The target is a type II toxin-antitoxin system HicB family antitoxin from Chloroflexota, or possibly one domain of it: MAIYTVVLVPDRDKGGYSVSVPALPGLLTQGDTREEALDAACEAIAFHLECLAEEGTPIPSDDSVVGDPAGVGVLIELIEVPST

The starting design is a 73-residue minibinder: SEEKMRAIRRLLEDIFGRVDRYVAARREGRRAYIFDAGGIEVLVSIPRGRPMVIISDPEREDVAMAVLRILRN

Folding the sequences together gives this model.
Amino acid sequence: MAIYTVVLVPDRDKGGYSVSVPALPGLLTQGDTREEALDAACEAIAFHLECLAEEGTPIPSDDSVVGDPAGVGVLIELIEVPST
Amino acid sequence: SEEKMRAIRRLLEDIFGRVDRYVAARREGRRAYIFDAGGIEVLVSIPRGRPMVIISDPEREDVAMAVLRILRN
């Protein structure tokens, strides 16, 4: 199990959230609700970690510190992801 | 869908001039589409209808966001 910080940004046009993962730059996903976005992030992170492992790339640890105030409606969450 | 993949290809061609490689792959029952454009790899997957994008150059997350917006339509 590994813990990652995720950043959920509200999508004003379509609703829901876009999700980024500071420890895994370049990974983006989305969900229509907070719960769905967190589920999508968990799946996306697990998939990305599998890709890194297949390439022999070291798995990043979560070293995120979000020091700036979040924007309106932005959520900062910690999620637990199965590691393989 | 095929229509969304064509839209993504056009977007990447507009940004980088051409798409050098496009492949479909399957990993643990999940279909992924991999675009190689301008020396950057863009991976797209839609597990259970939830789109995700991985871009190999983290300074180009603006491109990944644009791709994600196509997938959300």

The target site combines a helical face, where Phe47 lies among the acidic Glu43, Glu50 and Glu54, with a strand edge around Gly26 and Leu28 and a polar patch of Asp11, Lys14, Ser18 and Gln30. The binder pairs a strand with that edge and lays its second helix alongside. All structures and effects on binding are computed, and none has been tested experimentally. Each round makes swaps in the binder and is compared with the best design so far.

Round 1. What do L43I, P47T, P51Q and V53W do? Binder Leu43 and Pro47 graze target Phe47 and Glu43, while Pro51 and Val53 form backbone hydrogen bonds with target Thr29 and Leu28.

Result: Predicted affinity decreases sharply, and no reliable pose emerges. Bulky tryptophan may disturb the strand pairing, but no swap is isolated.

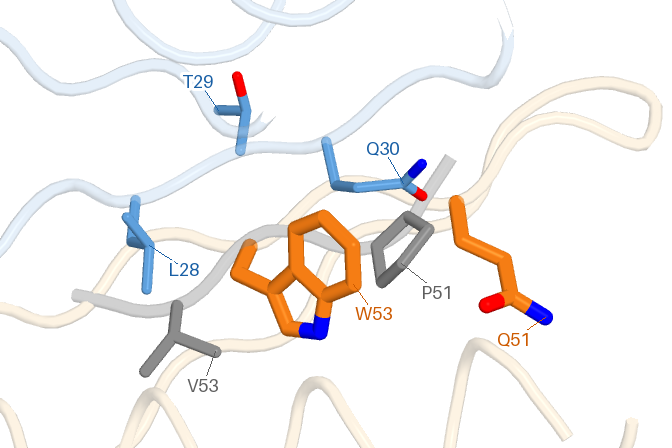
V53W and P51Q near target Leu28, Thr29 and Gln30, with old side chains gray, new ones orange and target residues blue. Dashes in these pictures mark polar contacts in a single prediction; only those that persist from model to model count as bonds in the text.

Round 2. How do R50A, A64M, R69M and R72Y fare? Binder Arg50 and Ala64 touch target Ala40 and Leu28, and Arg69 and Arg72 form salt bridges with target Asp11.

Result: There is a large decrease in predicted affinity, with the binder's placement uncertain. Removing the positive charges beside target Asp11 may contribute.

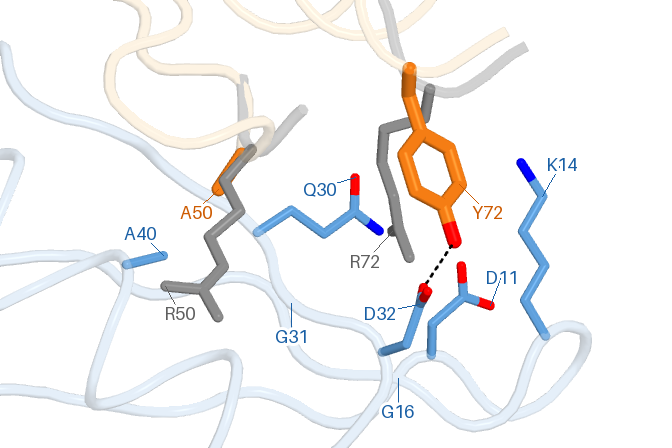
R72Y and R50A with target Asp11, Gln30 and Ala40.

Round 3. What about M52L and P58W? Binder Met52 rests on target Ala44 and Phe47, and Pro58 on target Pro25.

Result: Predicted affinity decreases. Both replacements keep those partners, but binder Arg30 loses its salt bridge to target Glu50. Branched leucine may fit less well than flexible methionine, or the loop may need its proline.

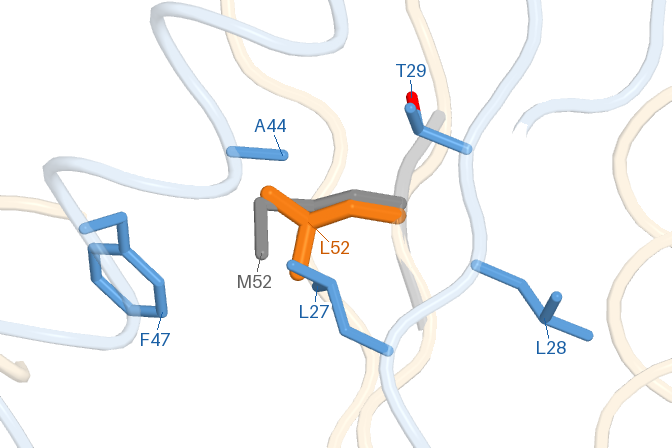
M52L with target Ala44 and Phe47.

Round 4. What follows from V53L and L68D? Binder Val53 pairs with target Leu28, and Leu68 lies across target Leu28, Thr29 and Gln30.

Result: Predicted affinity decreases steeply, and the pose is unresolved. Burying aspartate against a leucine is probably costly, and leucine also favors strands less than valine does.

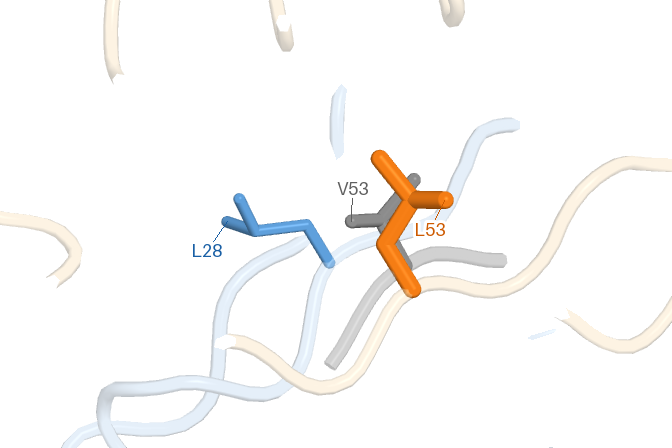
V53L beside target Leu28.

Round 5. How does the design take A32G, P47K, V53I and I54P? Binder Ala32 has no steady contact, Pro47 brushes target Glu43, Val53 pairs with target Leu28, and Ile54 contacts target Leu27, Phe47 and His48.

Result: The swaps greatly decrease predicted affinity and leave no dependable pose. Proline lacks a backbone NH and plausibly breaks the pairing strand.

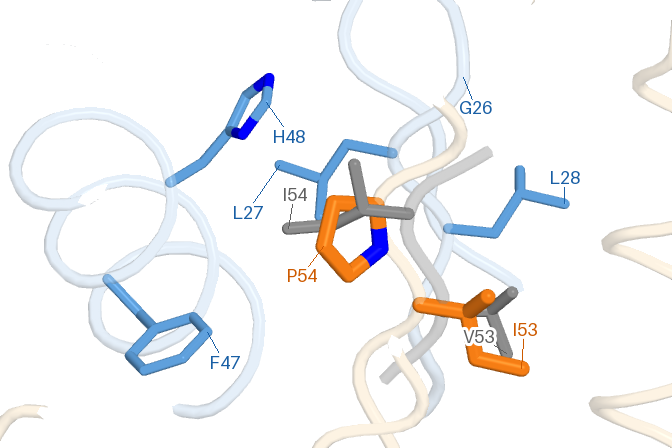
I54P and V53I laid onto the earlier pose, with target Leu27, Leu28, Phe47 and His48.

Round 6. What happens with R27K and R69E? Binder Arg27 lies against target Phe47 and Cys51, and Arg69 bridges to target Asp11.

Result: Predicted affinity increases, and both swaps carry forward. Lys27 has no steady contact in this model. Glu69 sits near the like charge of target Asp11 but bridges to target Lys14, and binder Arg30 gains a bridge to target Glu43. These pairings may explain the gain.

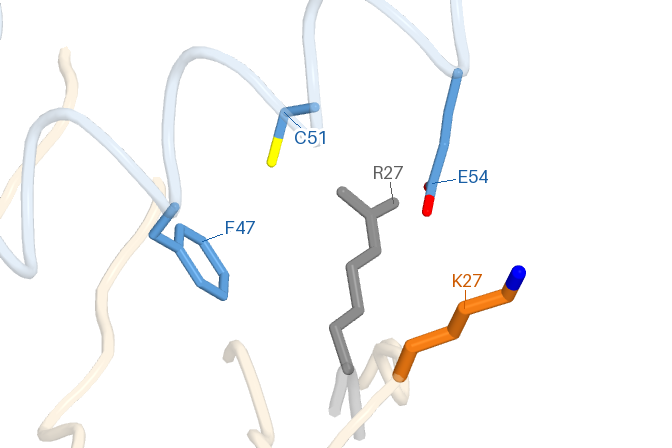
R27K with target Phe47, Cys51 and Glu54.

Round 7. What do R18K, G38A, M65E and E69R bring? Binder Arg18 and Gly38 lack steady contacts, Met65 touches target Ser18 and Leu28, and Glu69 pairs with target Lys14.

Result: Predicted affinity is about unchanged, and the swaps are dropped. Glu65 and Arg69 only skim the target, and binder Glu61 gains contact with target Leu28. The bridge from Glu69 thus seems dispensable.

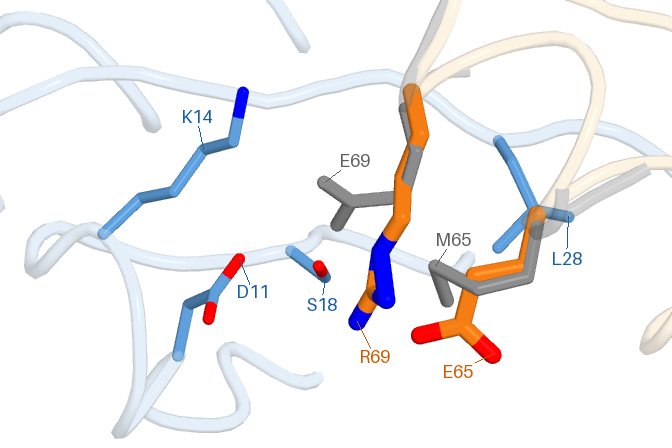
M65E and E69R with target Asp11, Lys14, Ser18 and Leu28.

Round 8. What is the effect of S45T and M52W? Binder Ser45 touches target Phe47, as does Met52, which also meets target Ala44.

Result: A large decrease in predicted affinity follows. Thr45 loses contact, while Trp52 additionally reaches target Thr29 and Glu43. The hydrogen bond from binder Pro51 and the bridge from Arg30 vanish, suggesting that the large ring displaces its neighbors.

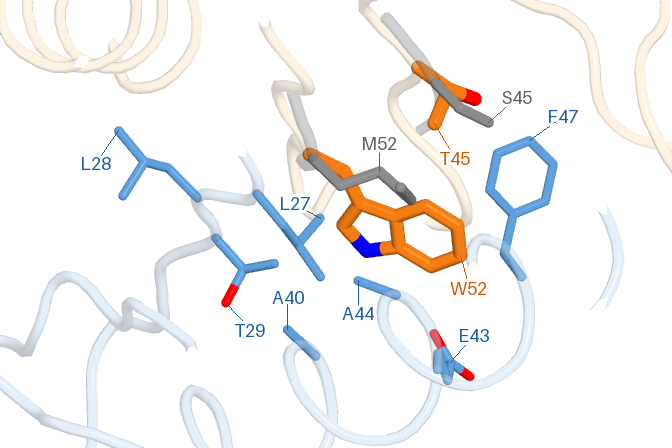
M52W and S45T with target Thr29, Glu43, Ala44 and Phe47.

Round 9. How do R26Q, L43Y, E61L and L68I perform? Binder Arg26 has no steady partner, Leu43 touches target Phe47, Glu61 hydrogen-bonds to the backbone of target Gly26, and Leu68 covers target Leu28 through Gln30.

Result: Predicted affinity decreases greatly. Tyr43 and Ile68 keep their partners, but Leu61 cannot make the hydrogen bond, and binder Pro51 leaves target Gln30. The lost bond is one possible cause.

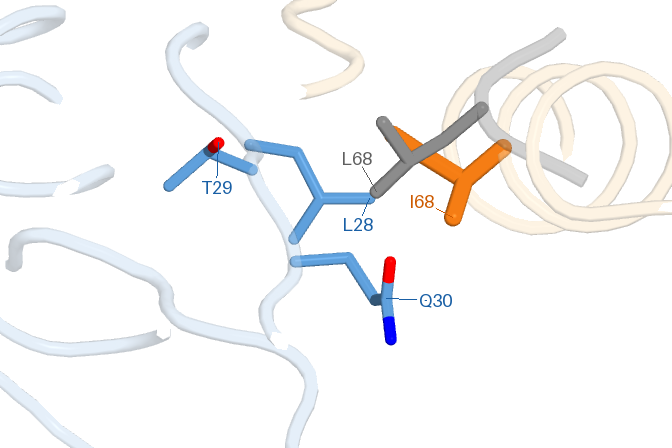
L68I with target Leu28, Thr29 and Gln30.

Round 10. What comes of A25E and E28L? Binder Ala25 makes no steady contact, and Glu28 sits near the like charge of target Glu50.

Result: The pair increases predicted affinity and is kept. Glu25 makes no steady contact either, while binder Leu28 settles on target Phe47, Glu50 and Cys51. Trading repulsion for nonpolar packing is the likely benefit.

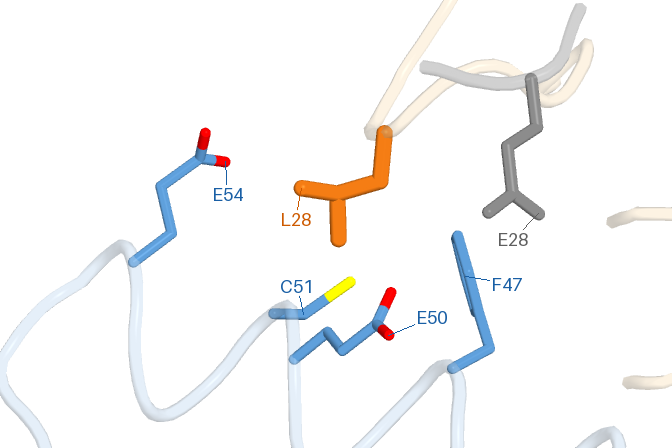
E28L, with the old binder laid onto the new pose, beside target Phe47, Glu50 and Cys51.

Round 11. What about E61D and R72Y? Binder Glu61 and Arg72 hydrogen-bond to the backbones of target Gly26 and Gly15, and Arg72 bridges to target Asp11.

Result: Predicted affinity decreases. Tyr72 keeps its backbone bond and adds a hydrogen bond to target Asp32, but loses the salt bridge. The shorter Asp61 loses its hydrogen bond. Either loss could matter.

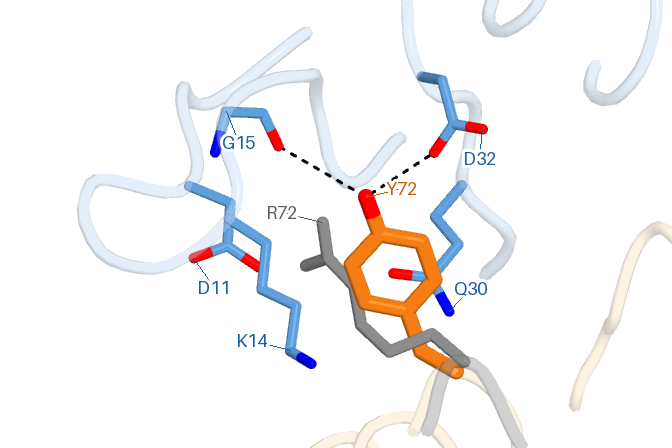
R72Y with target Asp11, Gly15 and Asp32.

Round 12. What do D14R and D36E do? Neither binder aspartate steadily touches the target.

Result: Predicted affinity holds about level, and neither swap is kept. The new side chains also lack steady contacts, which probably explains why even a charge reversal is tolerated.

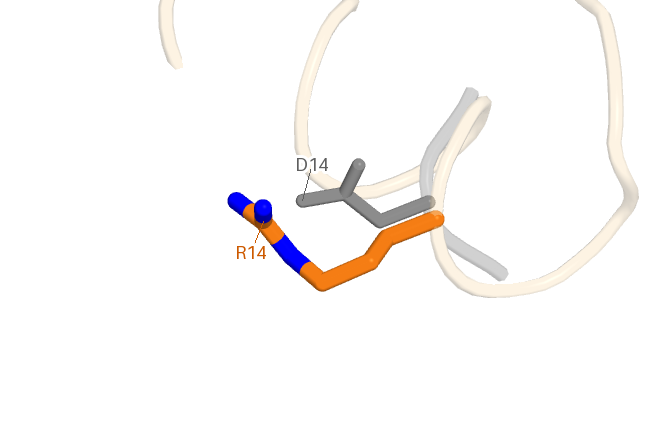
D14R, with no target residue close enough to draw.

Round 13. How do R30Q and R72K fare? Binder Arg30 bridges to target Glu43 and lies on target Phe47, while Arg72 bridges to target Asp11.

Result: A decrease in predicted affinity follows. Lys72 keeps its bridge, but the binder's neutral Gln30 retains only the packing, and binder Lys27 and Leu28 slip off target Cys51. Losing positive charge beside the acidic helix is the likelier cause.

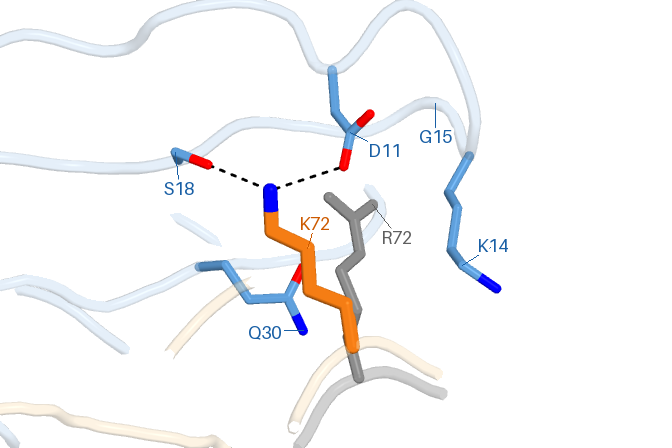
R72K with target Asp11, Ser18 and Gln30.

Round 14. What happens with A32V, I55V, E59D and R72K? Binder Ala32 and Glu59 have no steady contacts, Ile55 pairs with target Gly26, and Arg72 bridges to target Asp11.

Result: Predicted affinity increases, and all four swaps carry forward. Val32 reaches target Phe47, Val55 preserves the pairing, and Asp59 has no steady partner. Lys72 keeps its bridge and hydrogen-bonds to target Ser18, while binder Glu69 loses target Lys14. Fuller packing around the phenylalanine may help, though no swap is isolated.

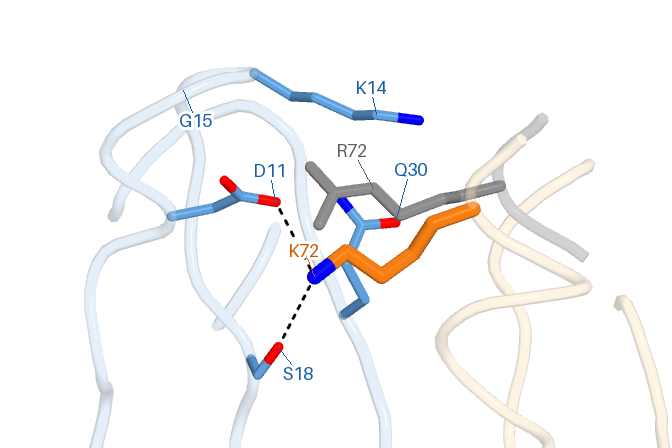
R72K with target Asp11, Lys14, Ser18 and Gln30.

Round 15. What follows from R30F, R50I, V55W and K72D? Binder Arg30 and Lys72 bridge to target Glu43 and Asp11, Arg50 touches target Ala40, and Val55 pairs with target Gly26.

Result: Predicted affinity decreases sharply, with no trustworthy pose. Removing positive charges and placing aspartate near target Asp11 probably suits this acidic surface poorly.

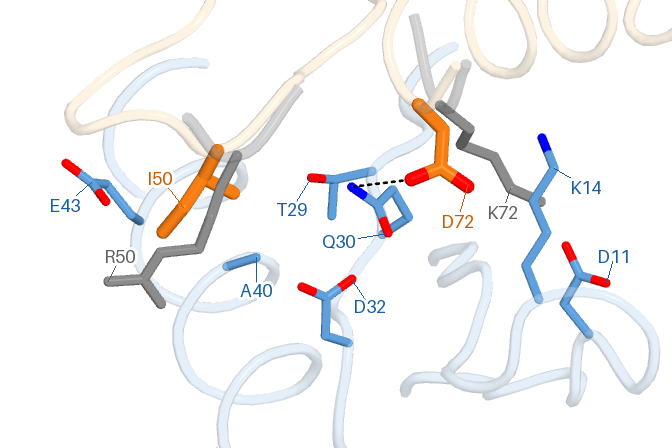
K72D and R50I with target Asp11, Ala40 and Glu43.

Round 16. What do L28Q and V32L bring? Binder Leu28 covers target Phe47, Glu50 and Cys51, and Val32 also touches that phenylalanine.

Result: The decrease in predicted affinity is large. Leu32 keeps its contact, but polar Gln28 and its neighbor Lys27 lose theirs. Binder Arg26 gains bridges to target Glu50 and Glu54, which apparently cannot replace the packing.

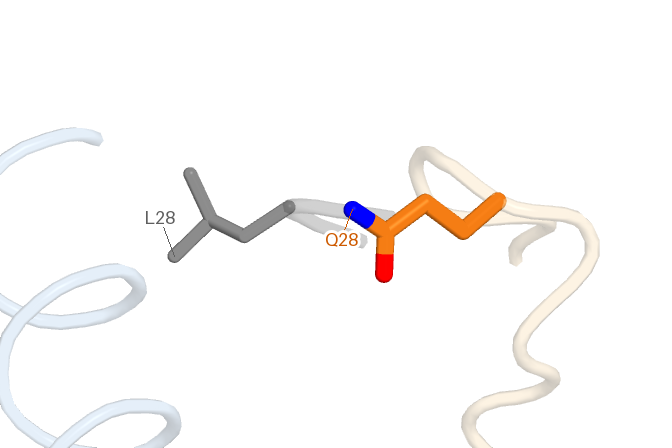
L28Q, with the old binder laid onto the new pose and no target residue close enough to draw.

Round 17. What is the effect of K27E and V53A? Binder Lys27 now lies on target Phe47 and Cys51 and bridges to target Glu54, while Val53 pairs with target Leu28.

Result: Predicted affinity decreases steeply. Glu27 touches only the phenylalanine, and binder Arg30 loses its bridge. Ala53 still pairs, so the charge reversal is a plausible cause, although alanine may also weaken the strand.

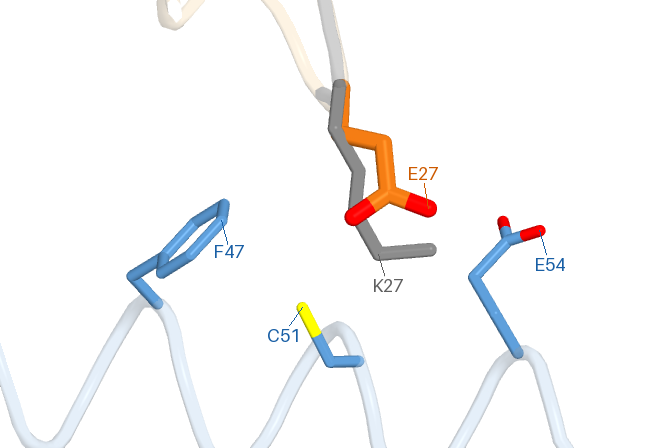
K27E with target Phe47, Cys51 and Glu54.

Round 18. How do I8T and K72R perform? Binder Ile8 has no steady contact, and Lys72 bonds with target Asp11 and Ser18.

Result: Predicted affinity barely moves, so the best design so far stands. Thr8 has no steady contact, and Arg72 keeps the bridge while exchanging target Ser18 for the backbone of target Gly15. Either positive residue seems to serve.

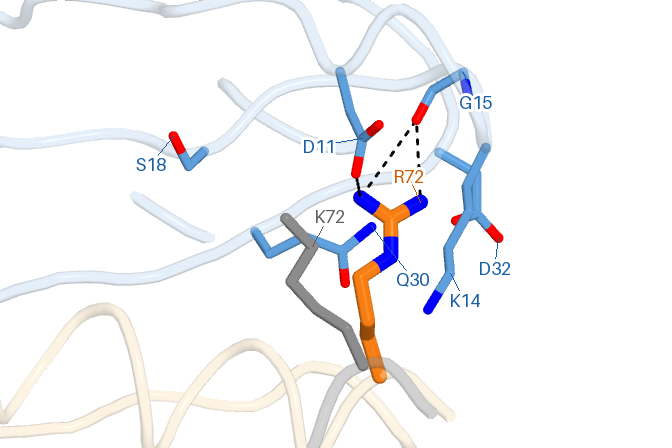
K72R with target Asp11, Gly15 and Ser18.

Round 19. What comes of K27P, V42I, P47Y and K72R? Binder Lys27 and Lys72 bridge to target Glu54 and Asp11, Val42 lacks a steady contact, and Pro47 touches target Glu43.

Result: Predicted affinity decreases. Tyr47 and Arg72 keep those partners and Ile42 finds none, but Pro27 loses the bridge and only grazes target Phe47 and Cys51. Since K72R appears tolerated in round 18, proline is a likelier cause.

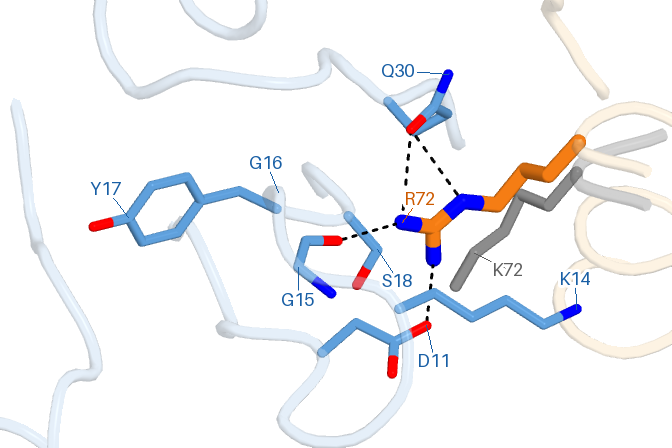
K72R with target Asp11, Gly15 and Gln30.

The best design overall comes from round 14. It carries A25E, R27K, E28L, A32V, I55V, E59D, R69E and R72K, and has a confidently modeled interface and much higher predicted affinity than the start: SEEKMRAIRRLLEDIFGRVDRYVAERKLGRRVYIFDAGGIEVLVSIPRGRPMVIVSDPDREDVAMAVLEILKN

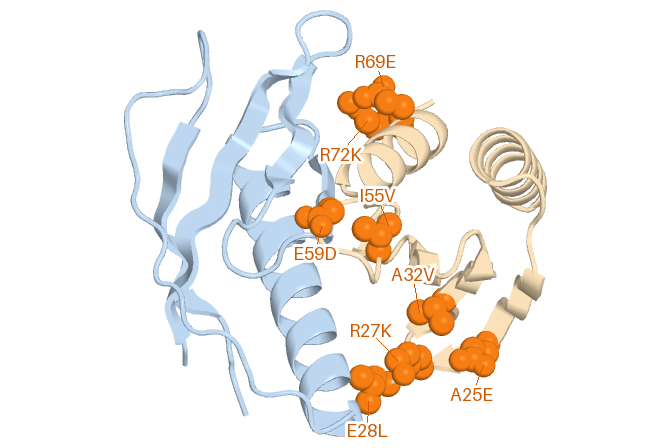
The final complex, with the target pale blue, the binder pale orange and side chains that differ from the start as orange spheres.

The predictions favor an intact binder strand, with Val53 and Val55 pairing to target Leu28 and Gly26. Around target Phe47 they favor moderately sized nonpolar side chains: binder Leu28, Val32, Leu43, Met52 and Ile54. Positive residues at binder positions 27, 30 and 72 suit target Glu54, Glu43 and Asp11, while binder Glu61 reaches the backbone of target Gly26 and Leu68 covers target Thr29 and Gln30.

Because the swaps come in groups, the warnings are inferences. The models argue against proline or tryptophan in the pairing strand, polar residues at binder position 28, and acidic side chains at positions 27, 68 and 72.